Target, nuclear transport factor 2 family protein from Actinomycetospora: MSAAAGSVGGTTAAALEATVRGYMDACTAGDADGIAGFLSGNARHYFPPDMYDGPWKGARVIAQRWATAVRERGSSWTVDAIVVDEPRRQAVCEWTHHKGSLGVILRGAEWYEFDDDGLITEIRAYYASPQAPDHTRLELGGFDYAGRGYPYA
Starting minibinder: SKEKLKELVEDAPKISYNKIQSSAEDILVSDADFSPEFIKETYHKFLQLGAAKNQGDYEKMEEIKKEIKELIAQ

Folding the sequences together gives this model.
């Protein structure tokens, strides 16, 4: 049995991973209703300082802001790696954010917390630093993205 | 607008790298008159400006500010 597109349901490790992947897929689709379905009503999304007028507070705010990013920036995301801690209802994923309209690849990681129903209650995003002198790729230094099978290598 | 980009260039020494990045992004993608090529090239220069600022390389910052102003003037 598969869960609805907005939520997988439950707090097993598999369910939490499916929720993170479903959330990211909904973001890439620009599907505000789908995005909101993965989030608790009072979910928080934190960013590095001064980014995007963060933090974003509320499922509807988060959903609308990401749907706008797809529309305006040509944004898409992949989940490149993920670790789930089922007892604590937490996950950490490594992602790639392609900002197609800006010609930028941003790599990062984010920490997720979930409630008893498996909805995301908190997202804490951490961004890779820019590489000098070409800053179109915000990535780890000396990391073999191509050899490890990452997208946009 | 190009006027907002000029203001951002002048504000860059006073604001964080992250603010430079997010502000440039918002200005460039919100103006329908900007070509895709202008958006990408100008955004990439703002990223370079922010990085030079974080490194304390003020001579490089001035070079990049000049380049952005030249792009805007075209």
């Amino acid at each position: 049995m598969s869960a609805a597109a907005g939520s997988v349901g439950g707090t097993t490790a598999a369910a939490l991973e499916a929720t993170v992947r479903g959330y990211m897929d909904a973001c890439t689709a620009g599907d505000a209703d789908g995005i909101a379905g993965f989030l608790s009503g009072n979910a928080r999304h934190y960013f590095p300082p001064d980014m995007y007028d963060g933090p974003w507070k509320g499922a509807r705010v988060i959903a609308q802001r990401w749907a706008t990013a797809v529309r305006e920036r040509g944004s898409s995301w992949t989940v490149d790696a993920i670790v789930v801690d089922e007892p604590r209802r937490q996950a950490v994923c490594e992602w790639t954010h392609h900002k197609g309209s800006l010609g930028v690849i941003l790599r990062g990681a984010e920490w997720y917390e979930f409630d008893d129903d498996g909805l995301i209650t908190e997202i804490r995003a951490y961004y890779a630093s820019p590489q000098a002198p070409d800053h179109t790729r915000l990535e780890l230094g000396g990391f073999d993205y191509a050899g490890r099978g990452y997208p946009y290598a | 607008s190009k006027e907002k980009l000029k203001e951002l260039v002048e504000d860059a020494p006073k604001i964080s790298y992250n603010k430079i990045q997010s502000s440039a992004e918002d200005i460039l993608v919100s103006d329908a008159d900007f070509s895709p090529e202008f958006i990408k090239e100008t955004y990439h220069k703002f990223l370079q400006l922010g990085a030079a600022k974080n490194q304390g390389d003020y001579e490089k910052m001035e070079e990049i500010k000049k380049e952005i102003k030249e792009l805007i003037a075209q």

Every structure here is a computed model and every statement about binding is inferred from such models; nothing has been measured.

The first mutant carries S22N, compared with the starting design as the reference. The modelled interaction gets stronger, so N22 is carried forward. Position 22 sits on the binder's second helix, facing the target loop around D50 to Y52. In the starting design, the S22 side chain hydrogen-bonds to the backbone of target D50 and rests against target M51 and Y52. N22 shows only light contact with target D50 and Y52. On paper that is less than the serine had, so the contacts do not explain the predicted gain.

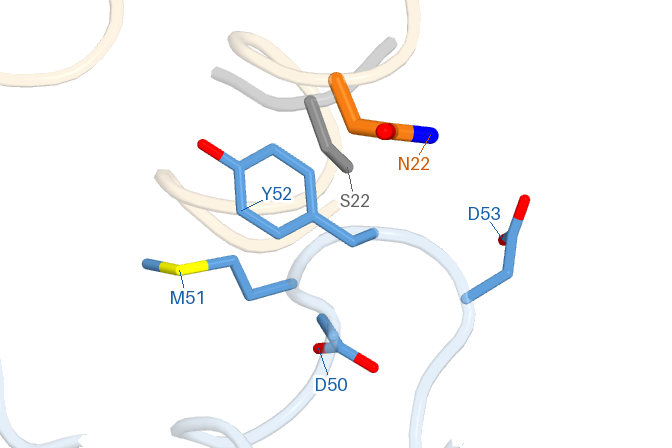
S22N on the binder, with the old side chain in gray, the new one in orange and target residues D50, M51, Y52 and D53 in blue. In every panel, a dashed line is a polar contact in that particular model; only those that persist from model to model count as bonds in the text.

With N22 in the reference, the next substitution is N18H, one helical turn earlier on the same helix. This mutant is less likely to bind, by the model, and N18 stays. The N18 side chain hydrogen-bonds to the backbone of target P49 and sits against target D50. H18 keeps the contact with D50 and adds one with target M51, but the hydrogen bond to P49 is gone. Further along the helix, binder V29 also loses its contact with target E72. The lost hydrogen bond probably matters more than the extra contact with M51.

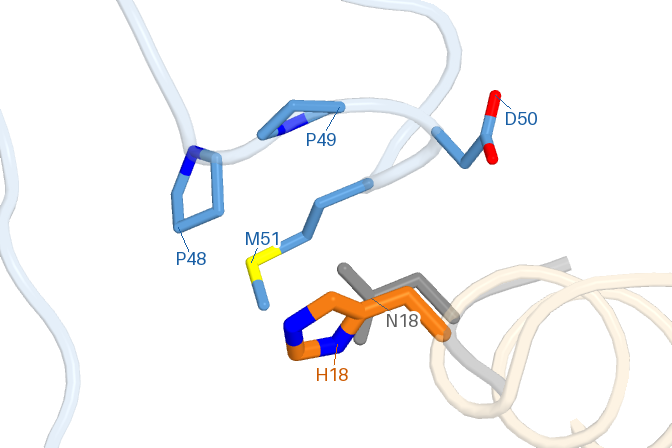
N18H on the binder, beside target residues P48, P49, D50 and M51.

Q48S moves to the binder's third helix, at a position facing target H135. The modelled interaction is essentially unchanged, and the reference keeps Q48. Both the long glutamine and the short serine make only slight contact with target H135. Since neither leans on the target much, it is reasonable that exchanging one polar side chain for another makes little difference here.

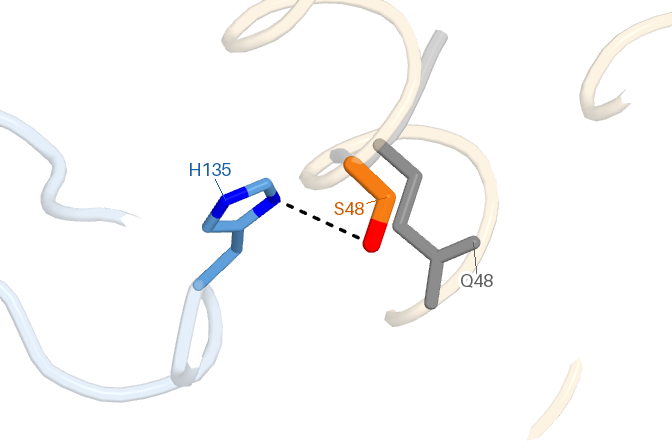
Q48S on the binder, beside target residue H135.

Y17Q lies near the start of the second helix, close to the target loop that holds P130 and Q131. This mutant is more likely to bind, by the model, and Q17 joins N22 in the reference. Y17 lays its ring against target P130. Q17 gives that up for a light touch on target Q131, while binder Q48, on the neighbouring helix, now settles more firmly against target H135. A large aromatic contact is lost and a small polar one gained, so the contacts at position 17 do not account for the improvement. They do suggest that the tyrosine is not needed there.

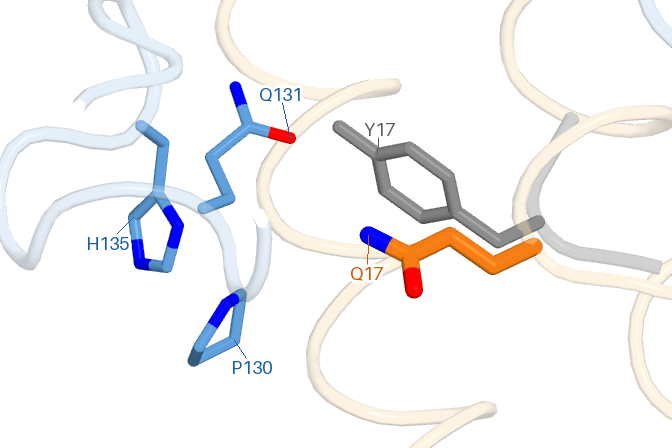
Y17Q on the binder, beside target residues P130, Q131 and H135.

A51Q is on the third helix, one turn beyond L47 and near target H135. The modelled interaction gets weaker, and A51 is kept. The small alanine already touches target H135. Q51 touches it too and adds a hydrogen bond to the same residue. Judged by contacts alone this should help, so the list leaves the result unexplained. It is a useful warning that one more hydrogen bond does not guarantee a better prediction.

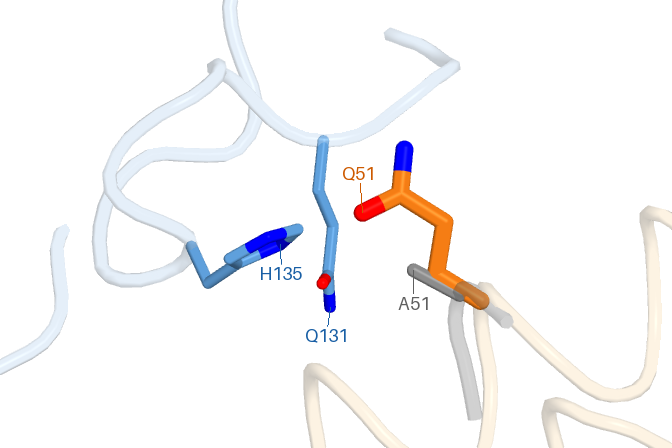
A51Q on the binder, beside target residues Q131 and H135.

N22S puts the original serine back at position 22, this time alongside Q17. The mutant comes out less likely to bind, by the model, and N22 remains. In the current reference, the N22 side chain hydrogen-bonds to the backbone of target Y52 and also rests against that residue. S22 keeps the hydrogen bond but loses the broader contact. Binder K19 gains a salt bridge with target D53, which does not make up the difference. Serine is smaller than asparagine, and that probably explains the lost contact with Y52.

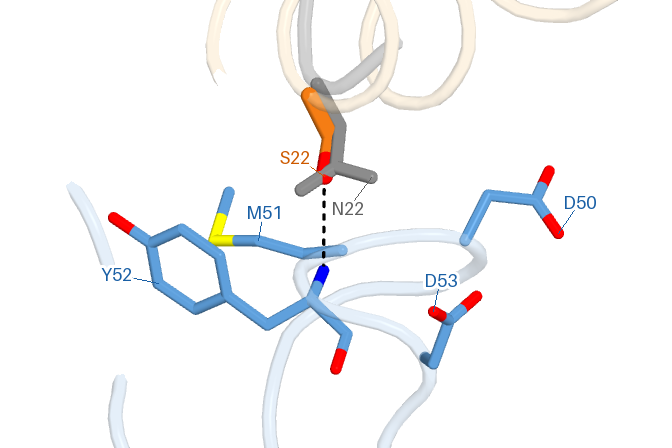
N22S on the binder, beside target residues D50, M51, Y52 and D53.

N18H is then tried again, now in a reference that contains Q17 as well as N22. Once more the modelled interaction weakens, and N18 stays. The change in contacts repeats too: N18 hydrogen-bonds to the backbone of target P49 and touches D50, whereas H18 touches target D50 and M51 without the hydrogen bond. The same loss in two backgrounds strengthens the inference that the bond to P49 is worth keeping.

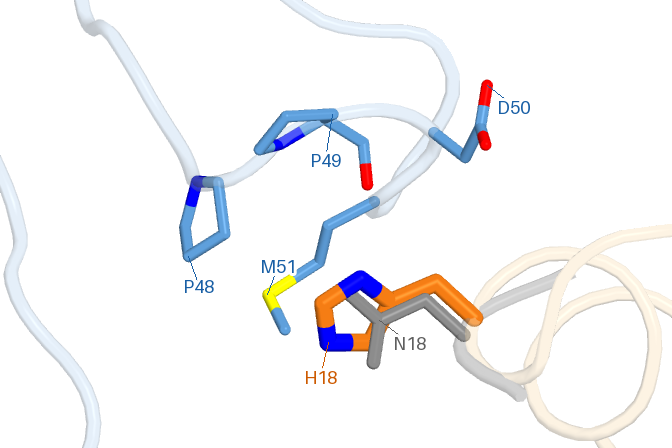
N18H on the binder in the updated reference, beside target residues P48, P49, D50 and M51.

The next mutant combines E25D on the second helix with K40R on the third. It is far less likely to bind, by the model, and neither substitution is kept. In the reference, binder E25 forms salt bridges with target R73 and K99 and also rests against target L102, while binder K40 lies against target S101 and L102. The mutant has no reliably predicted placement on the target, so its contacts cannot be compared. Both substitutions preserve charge. Aspartate is shorter than glutamate and may reach the two basic residues less well, but the pair was tested together and the loss cannot be assigned to either one.

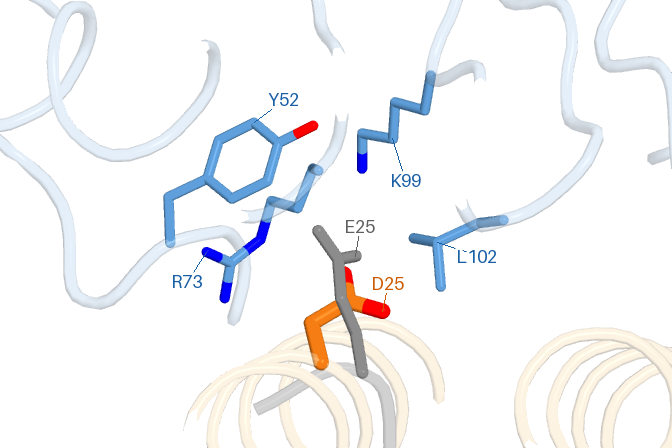
E25D laid onto the earlier design's pose, beside target residues Y52, R73, K99 and L102.

E25Q changes position 25 alone, keeping the length of the side chain but removing its charge. The modelled interaction gets weaker, and E25 remains. Q25 still touches target R73 and L102 and hydrogen-bonds to target K99, but both salt bridges are gone. Elsewhere, binder L47 picks up a contact with target T136 and binder Q48 loses its contact with H135. The likely reason for the result is charge: a neutral glutamine cannot pair with two positive residues as glutamate does.

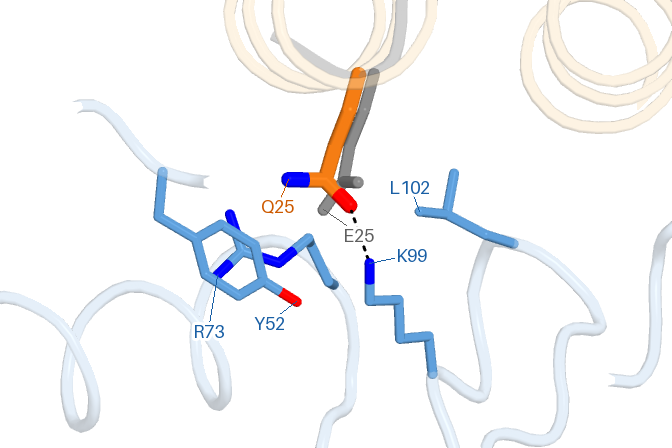
E25Q on the binder, beside target residues Y52, R73, K99 and L102.

E25W places a large aromatic side chain at the same position. This mutant is much less likely to bind, by the model, and the reference is unchanged. No dependable placement on the target is predicted, so there are no new contacts to read. What is certain is that tryptophan has no negative charge to offer target R73 and K99, and it is also much bulkier than glutamate. Either property could contribute to the loss.

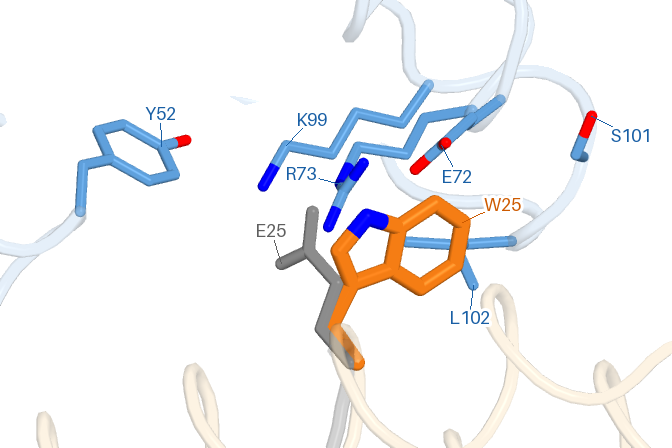
E25W laid onto the earlier design's pose, beside target residues Y52, E72, R73, K99, S101 and L102.

I39M is on the third helix, next to K40. The modelled interaction becomes much weaker, and I39 is retained. In the reference, I39 makes only slight contact with target S101 and L102, and the model gives no trustworthy position for the M39 mutant. Isoleucine and methionine are both hydrophobic, and so little contact with the target cannot explain so large a drop. The cause remains open.

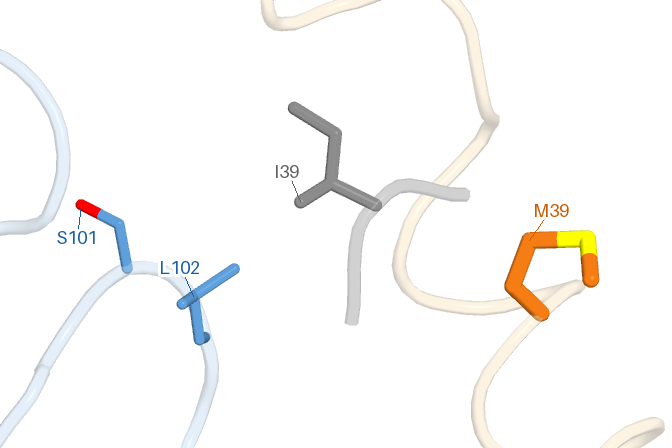
I39M laid onto the earlier design's pose, beside target residues S101 and L102.

N22V returns to the position facing the D50 to Y52 loop. The mutant is far less likely to bind, by the model, and N22 stays. The reference asparagine hydrogen-bonds to the backbone of target Y52 and rests against that residue. With V22 the binder is no longer placed with any confidence. Valine's side chain is purely hydrocarbon and cannot form that hydrogen bond, which is a plausible reason for the loss.

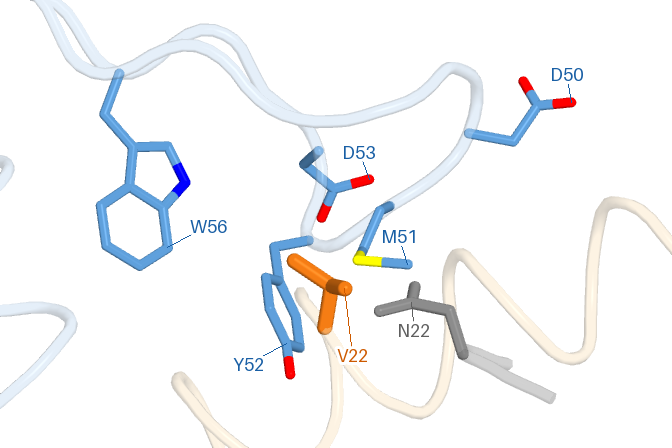
N22V laid onto the earlier design's pose, beside target residues D50, M51, Y52, D53 and W56.

L47K sits on the third helix, facing target H135. The modelled interaction gets much weaker, and L47 is kept. Here the contact list hardly moves, because leucine and lysine both rest against target H135. What differs is the character of the side chain: a greasy one is replaced by one with a positive charge. Plausibly this spot favors a hydrophobic group and pays a price for the charge.

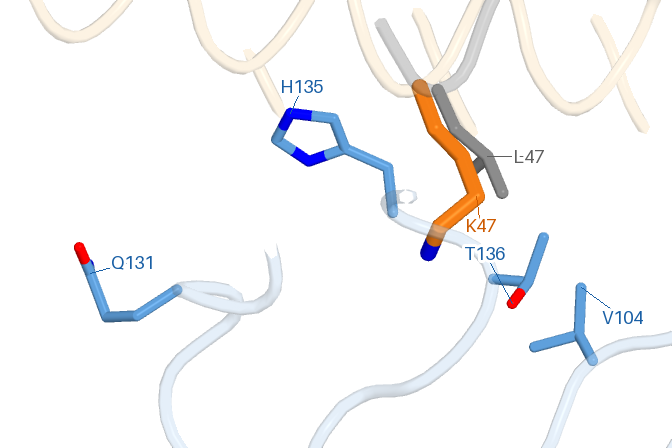
L47K on the binder, beside target residues V104, Q131, H135 and T136.

Q21E is on the second helix, beside N22. This mutant is much less likely to bind, by the model, and Q21 remains. The reference glutamine only grazes target Q131. E21 has no lasting contact with the target, and the whole binder moves to a different pose. The substitution adds a negative charge, but the contacts do not show why that should move the binder.

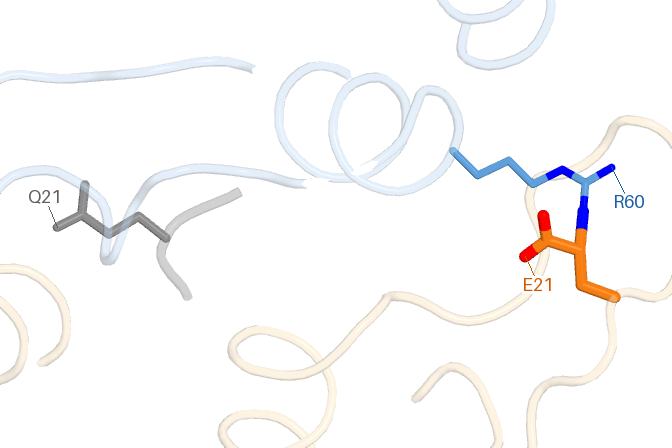
Q21E with the old binder laid onto the new pose, beside target residue R60.

E25K reverses the charge at position 25. The predicted interaction is far weaker, and E25 is kept. The model offers no dependable pose for this mutant. The reference glutamate pairs with target R73 and K99, both positively charged, and a lysine in its place would be expected to repel them.

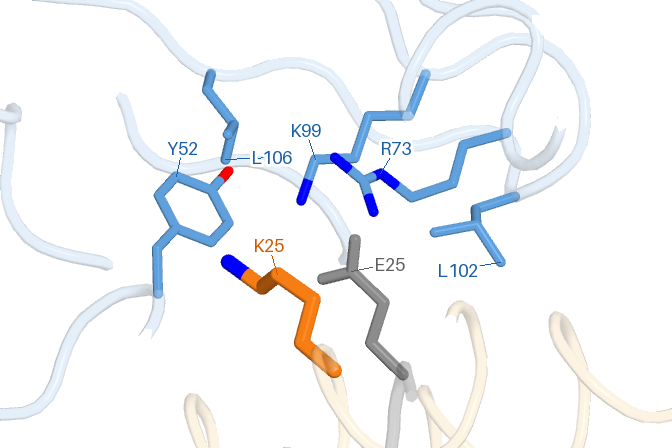
E25K on the binder, beside target residues Y52, R73, K99, L102 and L106.

The next mutant joins Q48E and A51Y, both on the third helix near target H135. It is more likely to bind, by the model, and both substitutions enter the reference beside N22 and Q17. E48 keeps the contact with target H135 that Q48 had. A51 touches only H135, while Y51 reaches target P130, A132 and H135. Binder K40 loses its contact with target S101. The larger aromatic side chain at 51 may explain part of the gain, since it covers more of the target, but the two substitutions arrive together and their shares cannot be separated.

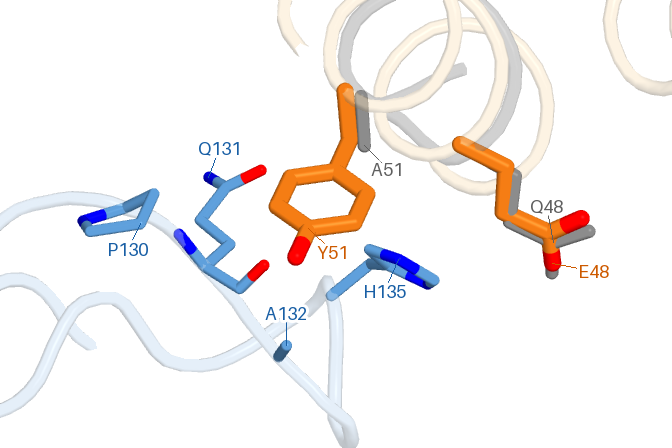
A51Y and Q48E on the binder, beside target residues P130, Q131, A132 and H135.

E25W is tested again in this updated reference. The modelled interaction is again much weaker, and E25 stays. As before, the tryptophan mutant has no well-defined placement, while the glutamate holds its salt bridges with target R73 and K99 and its contact with L102. The new side chains at 48 and 51 do not make tryptophan acceptable, which fits the view that position 25 needs its negative charge.

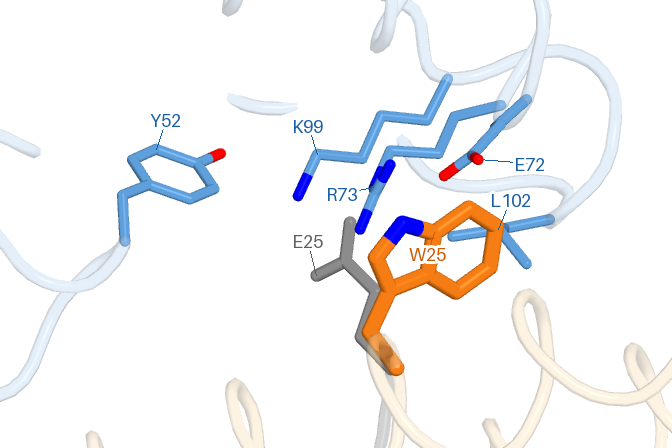
E25W laid onto the updated reference's pose, beside target residues Y52, E72, R73, K99 and L102.

Another double mutant pairs N22D on the second helix with E48L on the third. It is less likely to bind, by the model, and N22 and E48 both remain. D22 keeps the hydrogen bond to the backbone of target Y52, but its other contact shifts from target M51 to Y52. L48 still rests against target H135. Binder K19 trades its contact with target D50 for a salt bridge with D53, and binder K40 regains S101. These contacts look no poorer than before, so they do not explain the loss, and it cannot be pinned on either substitution.

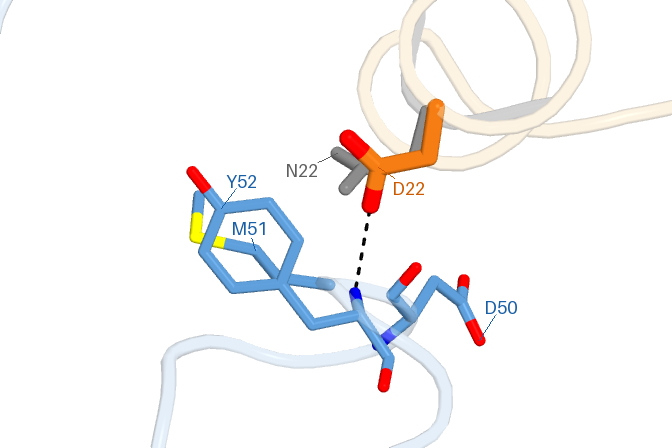
N22D on the binder, beside target residues D50, M51 and Y52.

The best design overall is therefore the reference carrying Y17Q, S22N, Q48E and A51Y, which the model considers far more likely to bind than the starting design.

Final design: SKEKLKELVEDAPKISQNKIQNSAEDILVSDADFSPEFIKETYHKFLELGYAKNQGDYEKMEEIKKEIKELIAQ

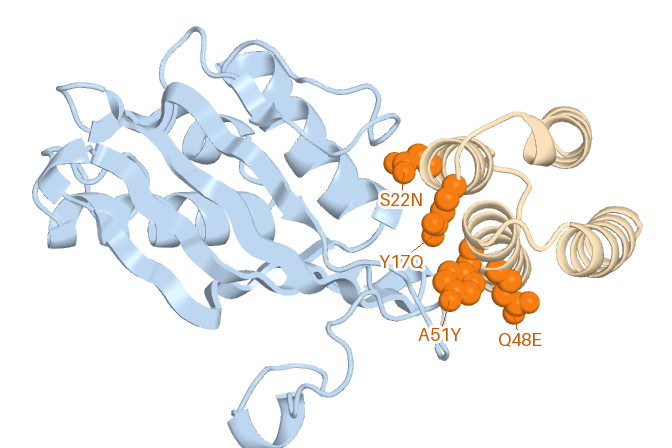
The whole final complex, with the target in pale blue, the binder in pale orange and the side chains that differ from the start as orange spheres.

Taken together, the predictions favor a binder whose second helix meets the target's D50 to Y52 loop and its basic pair, R73 and K99, while its third helix covers L102 and H135. Position 25 is the clearest requirement: it wants glutamate. Removing the charge weakens the prediction, and lysine or tryptophan weakens it far more; aspartate also fails, though only in company with K40R. Binder D26 forms a salt bridge with R73 as well, but it is never varied.

Facing the loop, small polar side chains that hydrogen-bond to the target's backbone do best. Asparagine is favored over histidine at 18, and over serine and especially valine at 22. Aspartate at 22 is tested only together with E48L, so its own effect is uncertain. Position 17 does not need an aromatic ring, and glutamine is preferred there.

On the third helix, position 47 favors leucine over lysine. Position 51 does well with tyrosine when glutamate is at 48, whereas glutamine at 51 does worse than alanine. Position 48 itself seems tolerant, at least between glutamine and serine. The things to avoid are a lost or reversed charge at 25, a purely hydrophobic side chain at 22 and a positive charge at 47. It is also wise to leave Q21 and I39 alone: Q21E and I39M are both predicted to be costly, even though neither position touches the target much.